The binder covered a mixed surface on SUKH-1, an SMI1/KNR4 family protein from Roseimicrobium gellanilyticum: a helical patch of aromatic and aliphatic side chains, bordered by loops rich in aspartate. All structures and binding changes described here were computational predictions, not observations.

Target sequence: MTTREQLNSKLGNAPENLVSHFETGHFLSRPESRIHCMPLPQALEYTSHVLALPIGDHFGLFALHDGQDSNPHCYVSRGPCSGSIFHLMHDGDCRITHRSLESFLTALNALSDHESIDDLKEDTDLFFDTIPTIQGLLSRDEDIDILLPVYLPVTKSIPGDLKHQLATSRDFYVREAIASWLNLRGTREDLPLAELLAADNYGQVARPAKLAVSRLQQL

Starting binder: MVKKSSFPSFVRPRSLKSFIAMFLFLVNVFISFGNPEKAIEVLKEFEEALKEFKEFEKKRREEE

The two are predicted to dock like this:
């Protein structure tokens, strides 16, 4: 089987840059280094486990690299963030970290001899057109508690009616996610909403919301 | 930089299905790419994580 055929068994329509990554092998051939990406056989097997997770299936995650901590960096093949790189963390926050495969490989190659994957530089100003997807998830009420914390950090602006819908959700994880977003990117106009969330019954919501109130008051 | 959570990963899932899925992911990854001793460590951590999951579910119900 060709590289493309093997990738297509997991992704359906493998992008040319991912095919080229495995065909050229520039980042695959040093098995003792935690900085090097997995060879194709290992990446395929790893990916079968990732795709069994709801979050992996949703994003169409293809595993590229494991820093020996079972927290792989994966290629995103599905949805509004397709083409980006996802850090799947079982013991931390799952997030999109790089705009592209090329950005990730560049950052990986820039690690010095004394650095680890924990020192990997992530892309700044990383935004995608996530709002239609968020609205769809909210209407279906499906996995939004695990997906929204991934989508909101890469969302530049949120329509006012959607902000209120998220802030009044019965799911405190949804309220926590929007509270955290307000702390990152809220404007002065959002202060009443941040104050509402700062009075939340759940400390997980109230704490980030109180940080947001403090920041927004200074605007 | 994202900081790692203080909660074990097995306490995080909001449903038993999600909890089991994450557990099986870790076991399979360590069996496939690590060694049996790491998989055994995950099994030992599962019992502790399940206790924490049950405490989290109890606290959540009490706050509702």
């Amino acid at each position: 089987m060709t590289t493309r055929e093997q990738l297509n068994s997991k992704l359906g329509n493998a992008p040319e840059n991912l095919v080229s990554h495995f065909e050229t092998g520039h980042f695959l051939s040093r098995p003792e280094s935690r900085i090097h990406c997995m060879p194709l056989p290992q990446a395929l097997e790893y990916t079968s486990h990732v795709l069994a997770l709801p979050i992996g299936d949703h994003f169409g995650l293809f595993a590229l690299h494991d820093g020996q901590d079972s927290n792989p960096h994966c290629y995103v093949s599905r949805g509004p963030c397709s083409g980006s790189i996802f850090h799947l963390m079982h013991d931390g926050d799952c997030r999109i970290t790089h705009r592209s495969l090329e950005s990730f490989l560049t950052a990986l190659n820039a690690l010095s001899d004394h650095e680890s994957i924990d020192d990997l530089k992530e892309d700044t100003d990383l935004f995608f057109d996530t709002i239609p997807t968020i609205q769809g998830l909210l209407s279906r009420d499906e996995d939004i508690d695990i997906l929204l914390p991934v989508y909101l950090p890469v969302t530049k602006s949120i329509p006012g009616d959607l902000k209120h819908q998220l802030a009044t959700s019965r799911d405190f994880y949804v309220r926590e996610a929007i509270a955290s977003w307000l702390n990152l990117r809220g404007t002065r106009e959002d202060l009443p909403l941040a104050e509402l969330l700062a009075a939340d019954n759940y400390g997980q919501v109230a704490r980030p919301a109180k940080l947001a109130v403090s920041r927004l008051q200074q605007l | 930089m994202v900081k790692k959570s203080s909660f074990p990963s097995f306490v995080r899932p909001r449903s038993l299905k999600s909890f089991i899925a994450m557990f099986l992911f870790l076991v399979n990854v360590f069996i496939s790419f690590g060694n049996p001793e790491k998989a055994i460590e995950v099994l030992k951590e599962f019992e502790e994580a399940l206790k924490e999951f049950k405490e989290f579910e109890k606290k959540r119900r009490e706050e509702e």

The 64-residue minibinder had an N-terminal loop and two helices. Each variant made substitutions in the best binder so far, the parent.

The first variant combined R14→H in the loop with F25→S, V29→N and F30→I in helix 1. It was predicted to bind more weakly than the parent. R14 had formed a salt bridge with the target's D145, F25 and V29 had rested against its Y46 and H49, and F30 against its S70. Losing charge and hydrophobic bulk together may have cost too much, but the variant could not be placed reliably.

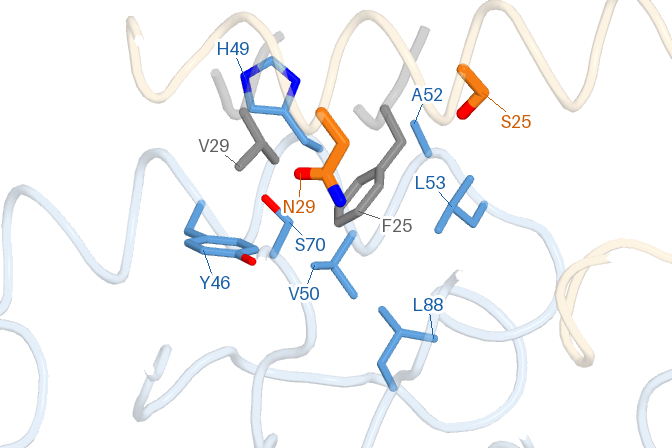
F25→S and V29→N near the target's Y46, H49, V50 and L53, with old side chains gray, new ones orange and target residues blue. Here and below, any dashes link polar atoms that lie close in one sampled model; the text goes by what most predictions agree on, which may be fewer bonds.

R12→K with F25→Y was expected to improve binding, and became the parent. In the loop, R12 had only grazed the target's Y173, whereas lysine packed against both Y173 and I146. Tyrosine kept an aromatic ring against the target's H49, V50 and L53. Either substitution could have supplied the gain.

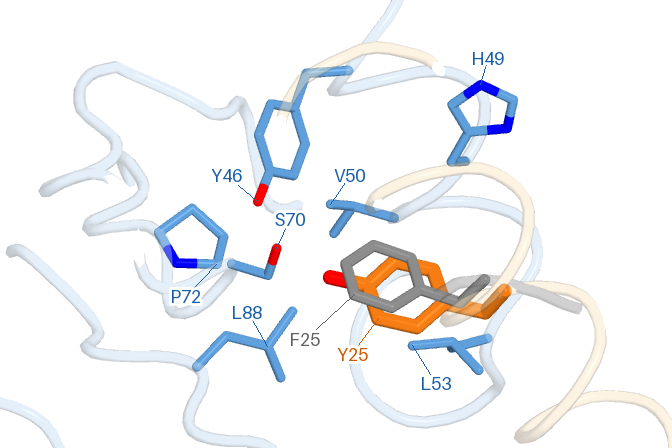
F25→Y beside the target's Y46, H49, V50 and L53.

Judged against that parent, P13→Y improved predicted binding and was kept. The loop proline had made no lasting contact. Tyrosine hydrogen-bonded to the backbone of the target's H90 and packed on G92, while its own backbone bonded to the target's Y173. The binder shifted, moving K12 onto the target's G92. Tying two target loops together probably helped.

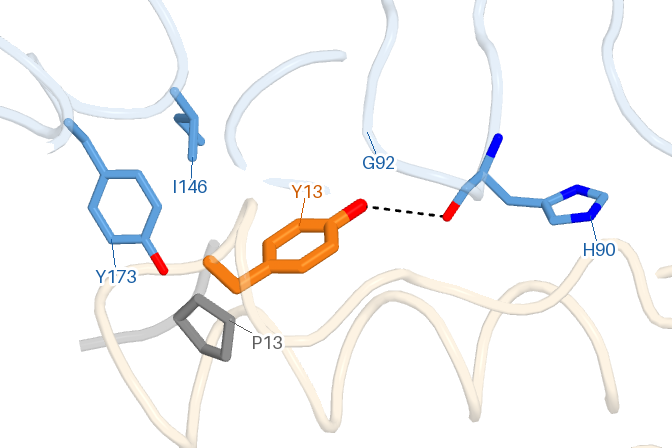
P13→Y among the target's H90, G92, I146 and Y173.

The computed effect of K12→V with E63→M was roughly neutral, so the parent stayed. Valine touched the target's G92 as lysine had. At the end of helix 2, methionine packed on the target's N201 and Y202, where glutamate had only brushed Y202, but this brought no net gain.

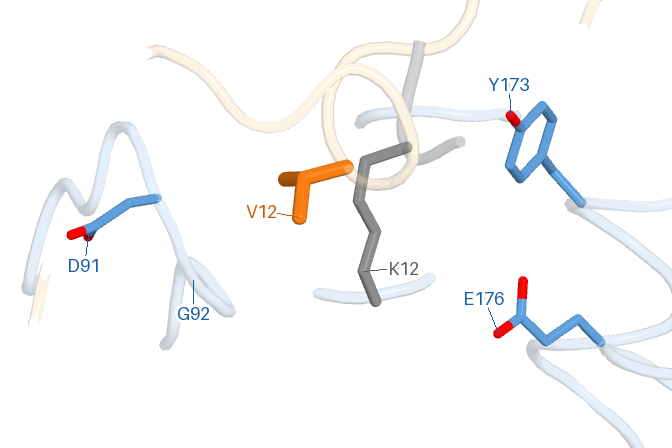
K12→V near the target's D91 and G92.

The predicted effect of K3→N with S32→K was weaker binding. Neither residue at loop position 3 held onto the target. In helix 1, S32 had hydrogen-bonded to the target's E45 and H49; lysine formed a salt bridge with E45 but left H49. The binder's Y13 also lost its bond to the target's H90. The new charge pair apparently did not make up for these losses.

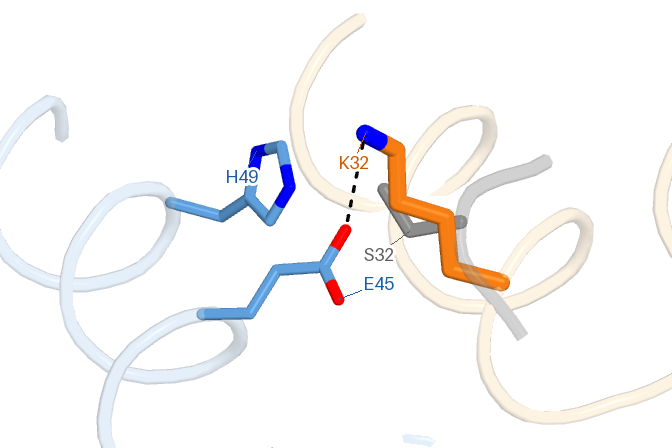
S32→K beside the target's E45 and H49.

A variant carrying L26→Y and S32→E was predicted to bind much more weakly than the parent. It put a large ring where leucine had met the target's H90, and an acid where serine had bonded to the target's E45. Crowding and repulsion were both plausible, but no dependable bound structure emerged to tell them apart.

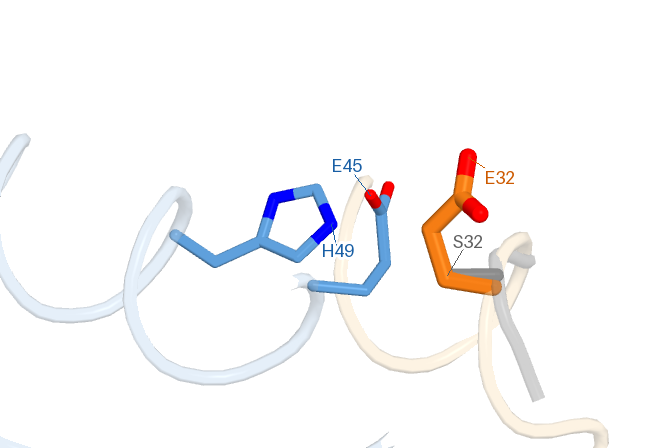
S32→E with the target's E45 and H49.

R14→K was expected to leave binding about the same, and was not kept. Lysine reproduced arginine's salt bridge to the target's D171, its backbone bond to D145 and its packing on D145 and Y173. Either long, positive side chain seemed to suit this acidic site.

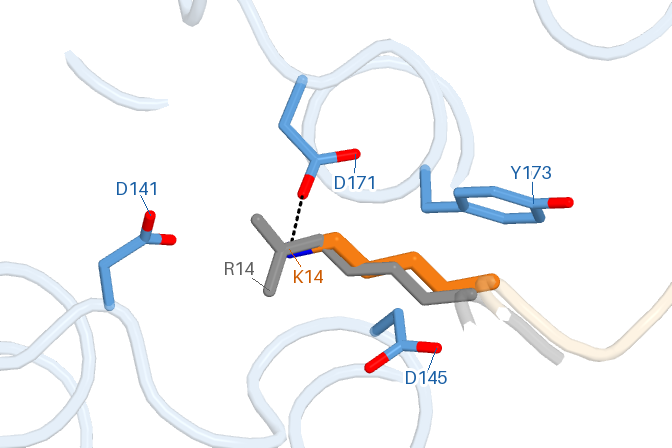
R14→K among the target's D141, D145, D171 and Y173.

Against the parent, S32→D alone diminished predicted binding. Aspartate kept a hydrogen bond to the target's H49, but replaced the one to E45 with a close approach of like charges. Repulsion probably contributed, although the lysine variant had also fared worse, suggesting that small, neutral serine fitted better than either charge.

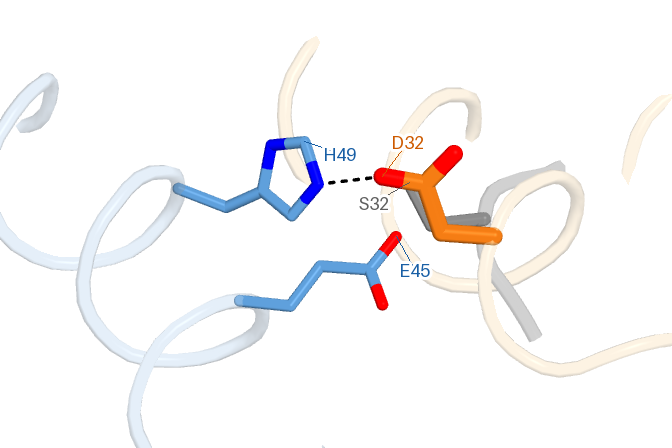
S32→D next to the target's E45 and H49.

The modelled effect of S9→Q with N28→K was about neutral, and the parent stood. Loop position 9 only skimmed the target's H90 with either residue, and lysine in helix 1 leaned on the target's H49 as asparagine had.

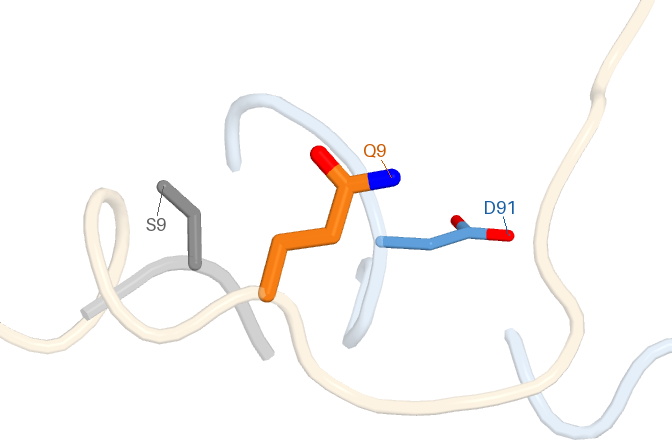
S9→Q near the target's D91.

With S6→K and L26→Q, binding was expected to get stronger, and this variant became the parent. Lysine preserved serine's backbone bond to the target's H90, and glutamine packed on H90 as leucine had. The new contacts lay elsewhere: the binder's S5 bonded to H90 too, its F30 reached the target's D69, and its K38 bonded to the target's Q68 backbone. Neither substitution's own contacts explained the gain.

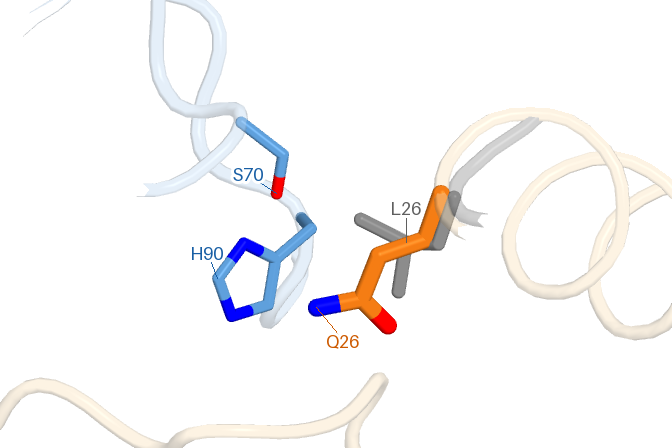
L26→Q beside the target's S70 and H90.

The combination of Q26→H and F30→S was predicted to bind far more weakly than the parent. Histidine still packed on the target's H90 and added a hydrogen bond to S70, but serine gave up the phenyl ring's cover of the target's D69 and S70. The binder's loop also lost backbone bonds from S5 and K6 to the target's H90, and from V11 to its Q204. Lost packing and a loosened loop may both have mattered.

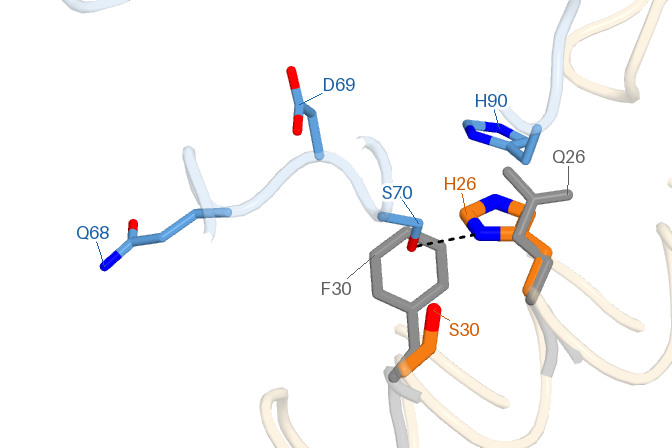
Q26→H and F30→S near the target's Q68, D69, S70 and H90.

R14→S with A21→I was expected to weaken binding. In this parent, arginine formed salt bridges with the target's D141 and D171; serine kept only the packing on Y173. In helix 1, isoleucine scarcely reached the target's L53 and P54, much like alanine. The missing charge was the likelier cause, though the binder's S5 and K6 again let go of the target's H90.

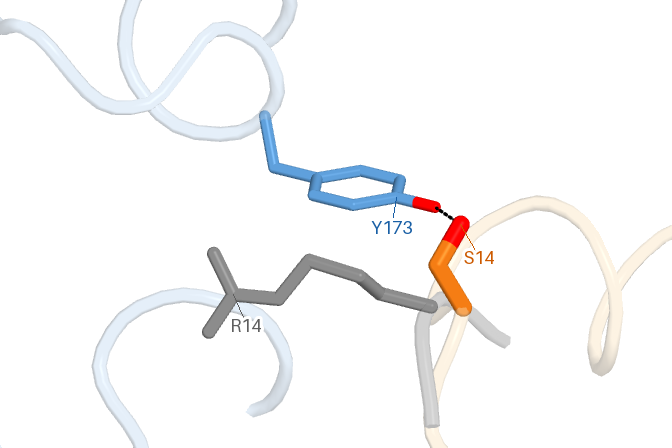
R14→S near the target's Y173, with the old binder laid onto the new pose.

Compared with the parent, S5→Q, V11→S, F33→Q and R60→V together made little predicted difference and were not adopted. Q5 lost serine's backbone bonds to the target's H90 and D91, while S11 kept valine's to Y173 and Q204. In helix 1, Q33 traded packing on the target's Q42, E45 and Y46 for a hydrogen bond to D66. In helix 2, V60 still touched the target's F172 and added a backbone bond to Y202. Gains and losses may have cancelled.

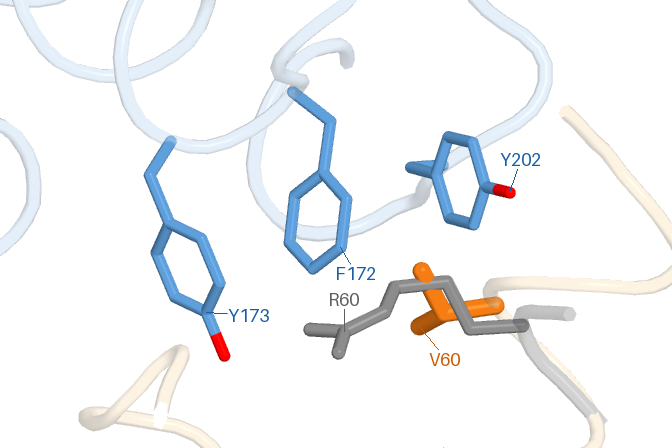
R60→V beside the target's F172, Y173 and Y202.

The computed effect of F7→Y was detrimental. The loop phenylalanine had lightly touched the target's H90 and D91, and tyrosine found no stable partner. The binder shifted, losing backbone bonds from S5 and K6 to the target's H90 and from V11 to its Y173. The added hydroxyl may have disturbed how the loop sat.

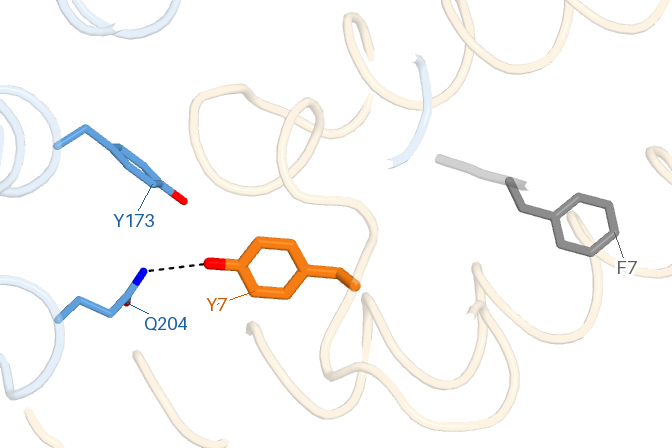
F7→Y with the target's Y173 and Q204, the old binder laid onto the new pose.

The predicted effect of S5→Q, R14→K, S18→N and E63→K was stronger binding, and all four were carried forward. Q5 made only glancing contacts, and K14 kept both salt bridges. In helix 1, N18 hydrogen-bonded to the target's D143, which serine had barely reached. K63 bonded to the backbone of the target's N201 and packed on Y202. Since R14→K alone had been neutral in an earlier parent, N18 and K63 were plausible contributors, though neither was tested separately.

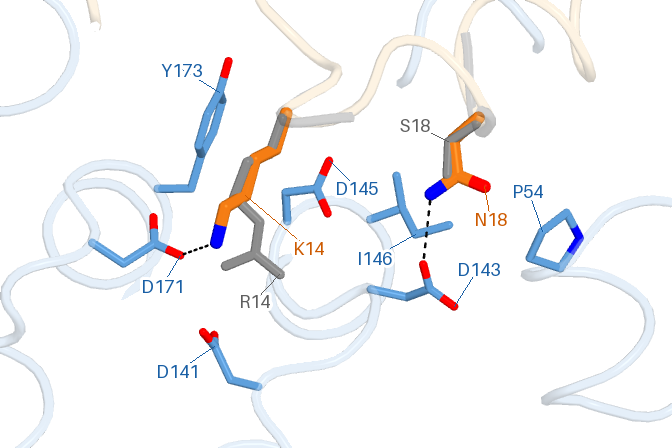
R14→K and S18→N near the target's D141, D143, D145 and D171.

A variant with P8→T, K12→R, Y13→I and F33→L was predicted to bind far more weakly than the parent. Threonine lost proline's packing on the target's H90, and arginine swapped lysine's salt bridge with the target's D93 for one with E176. Isoleucine still touched the target's I146 but lost tyrosine's bonds to H90 and Y173, while leucine left the target's Q42, E45 and Y46. The loss at position 13 fitted the earlier gain from P13→Y, but the cost could not be assigned to one substitution.

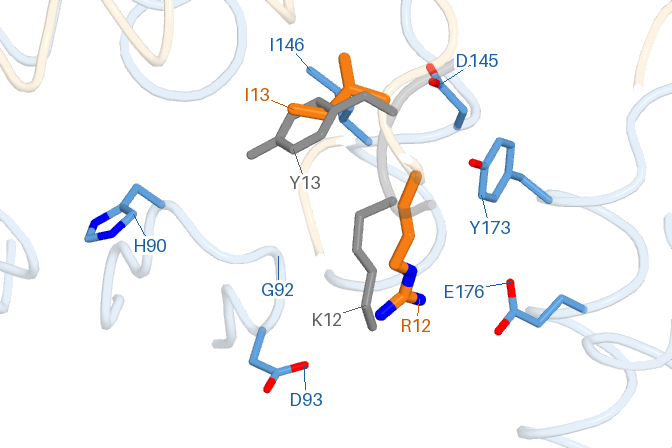
K12→R and Y13→I among the target's H90, D93, I146, Y173 and E176.

The best design therefore carried S5→Q, S6→K, R12→K, P13→Y, R14→K, S18→N, F25→Y, L26→Q and E63→K. It had a confidently modelled interface and was predicted to bind far better than the starting binder.

Final binder: MVKKQKFPSFVKYKSLKNFIAMFLYQVNVFISFGNPEKAIEVLKEFEEALKEFKEFEKKRREKE

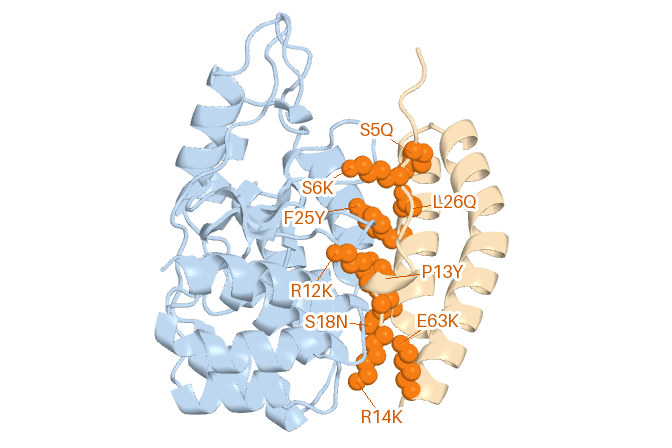
The final complex, with the target pale blue, the binder pale orange and side chains that differ from the start as orange spheres.

For this target, the predictions favored a binder loop with tyrosine at 13, linking the target's H90 and Y173, and lysine or arginine at 14, facing its D141 and D171. Backbone bonds from binder positions 6 and 11 helped hold that loop, and lysines at 3, 6 and 12 met further target aspartates. Along helix 1, they favored an aromatic ring at 25 and valine at 29 against the target's Y46 and H49, phenylalanine at 30 over its D69 and S70, and serine at 32. The best design also used N18, Q26 and K63 as hydrogen-bonding partners, with F56 and R60 on the target's F172.

The clearest things to avoid were aspartate at binder position 32 and tyrosine at 7, each unfavorable alone. Other charges at 32, rings at 26, and loss of the charge at 14 or the rings at 13, 25 and 30 also accompanied weaker predicted binding, though only in combination with other substitutions.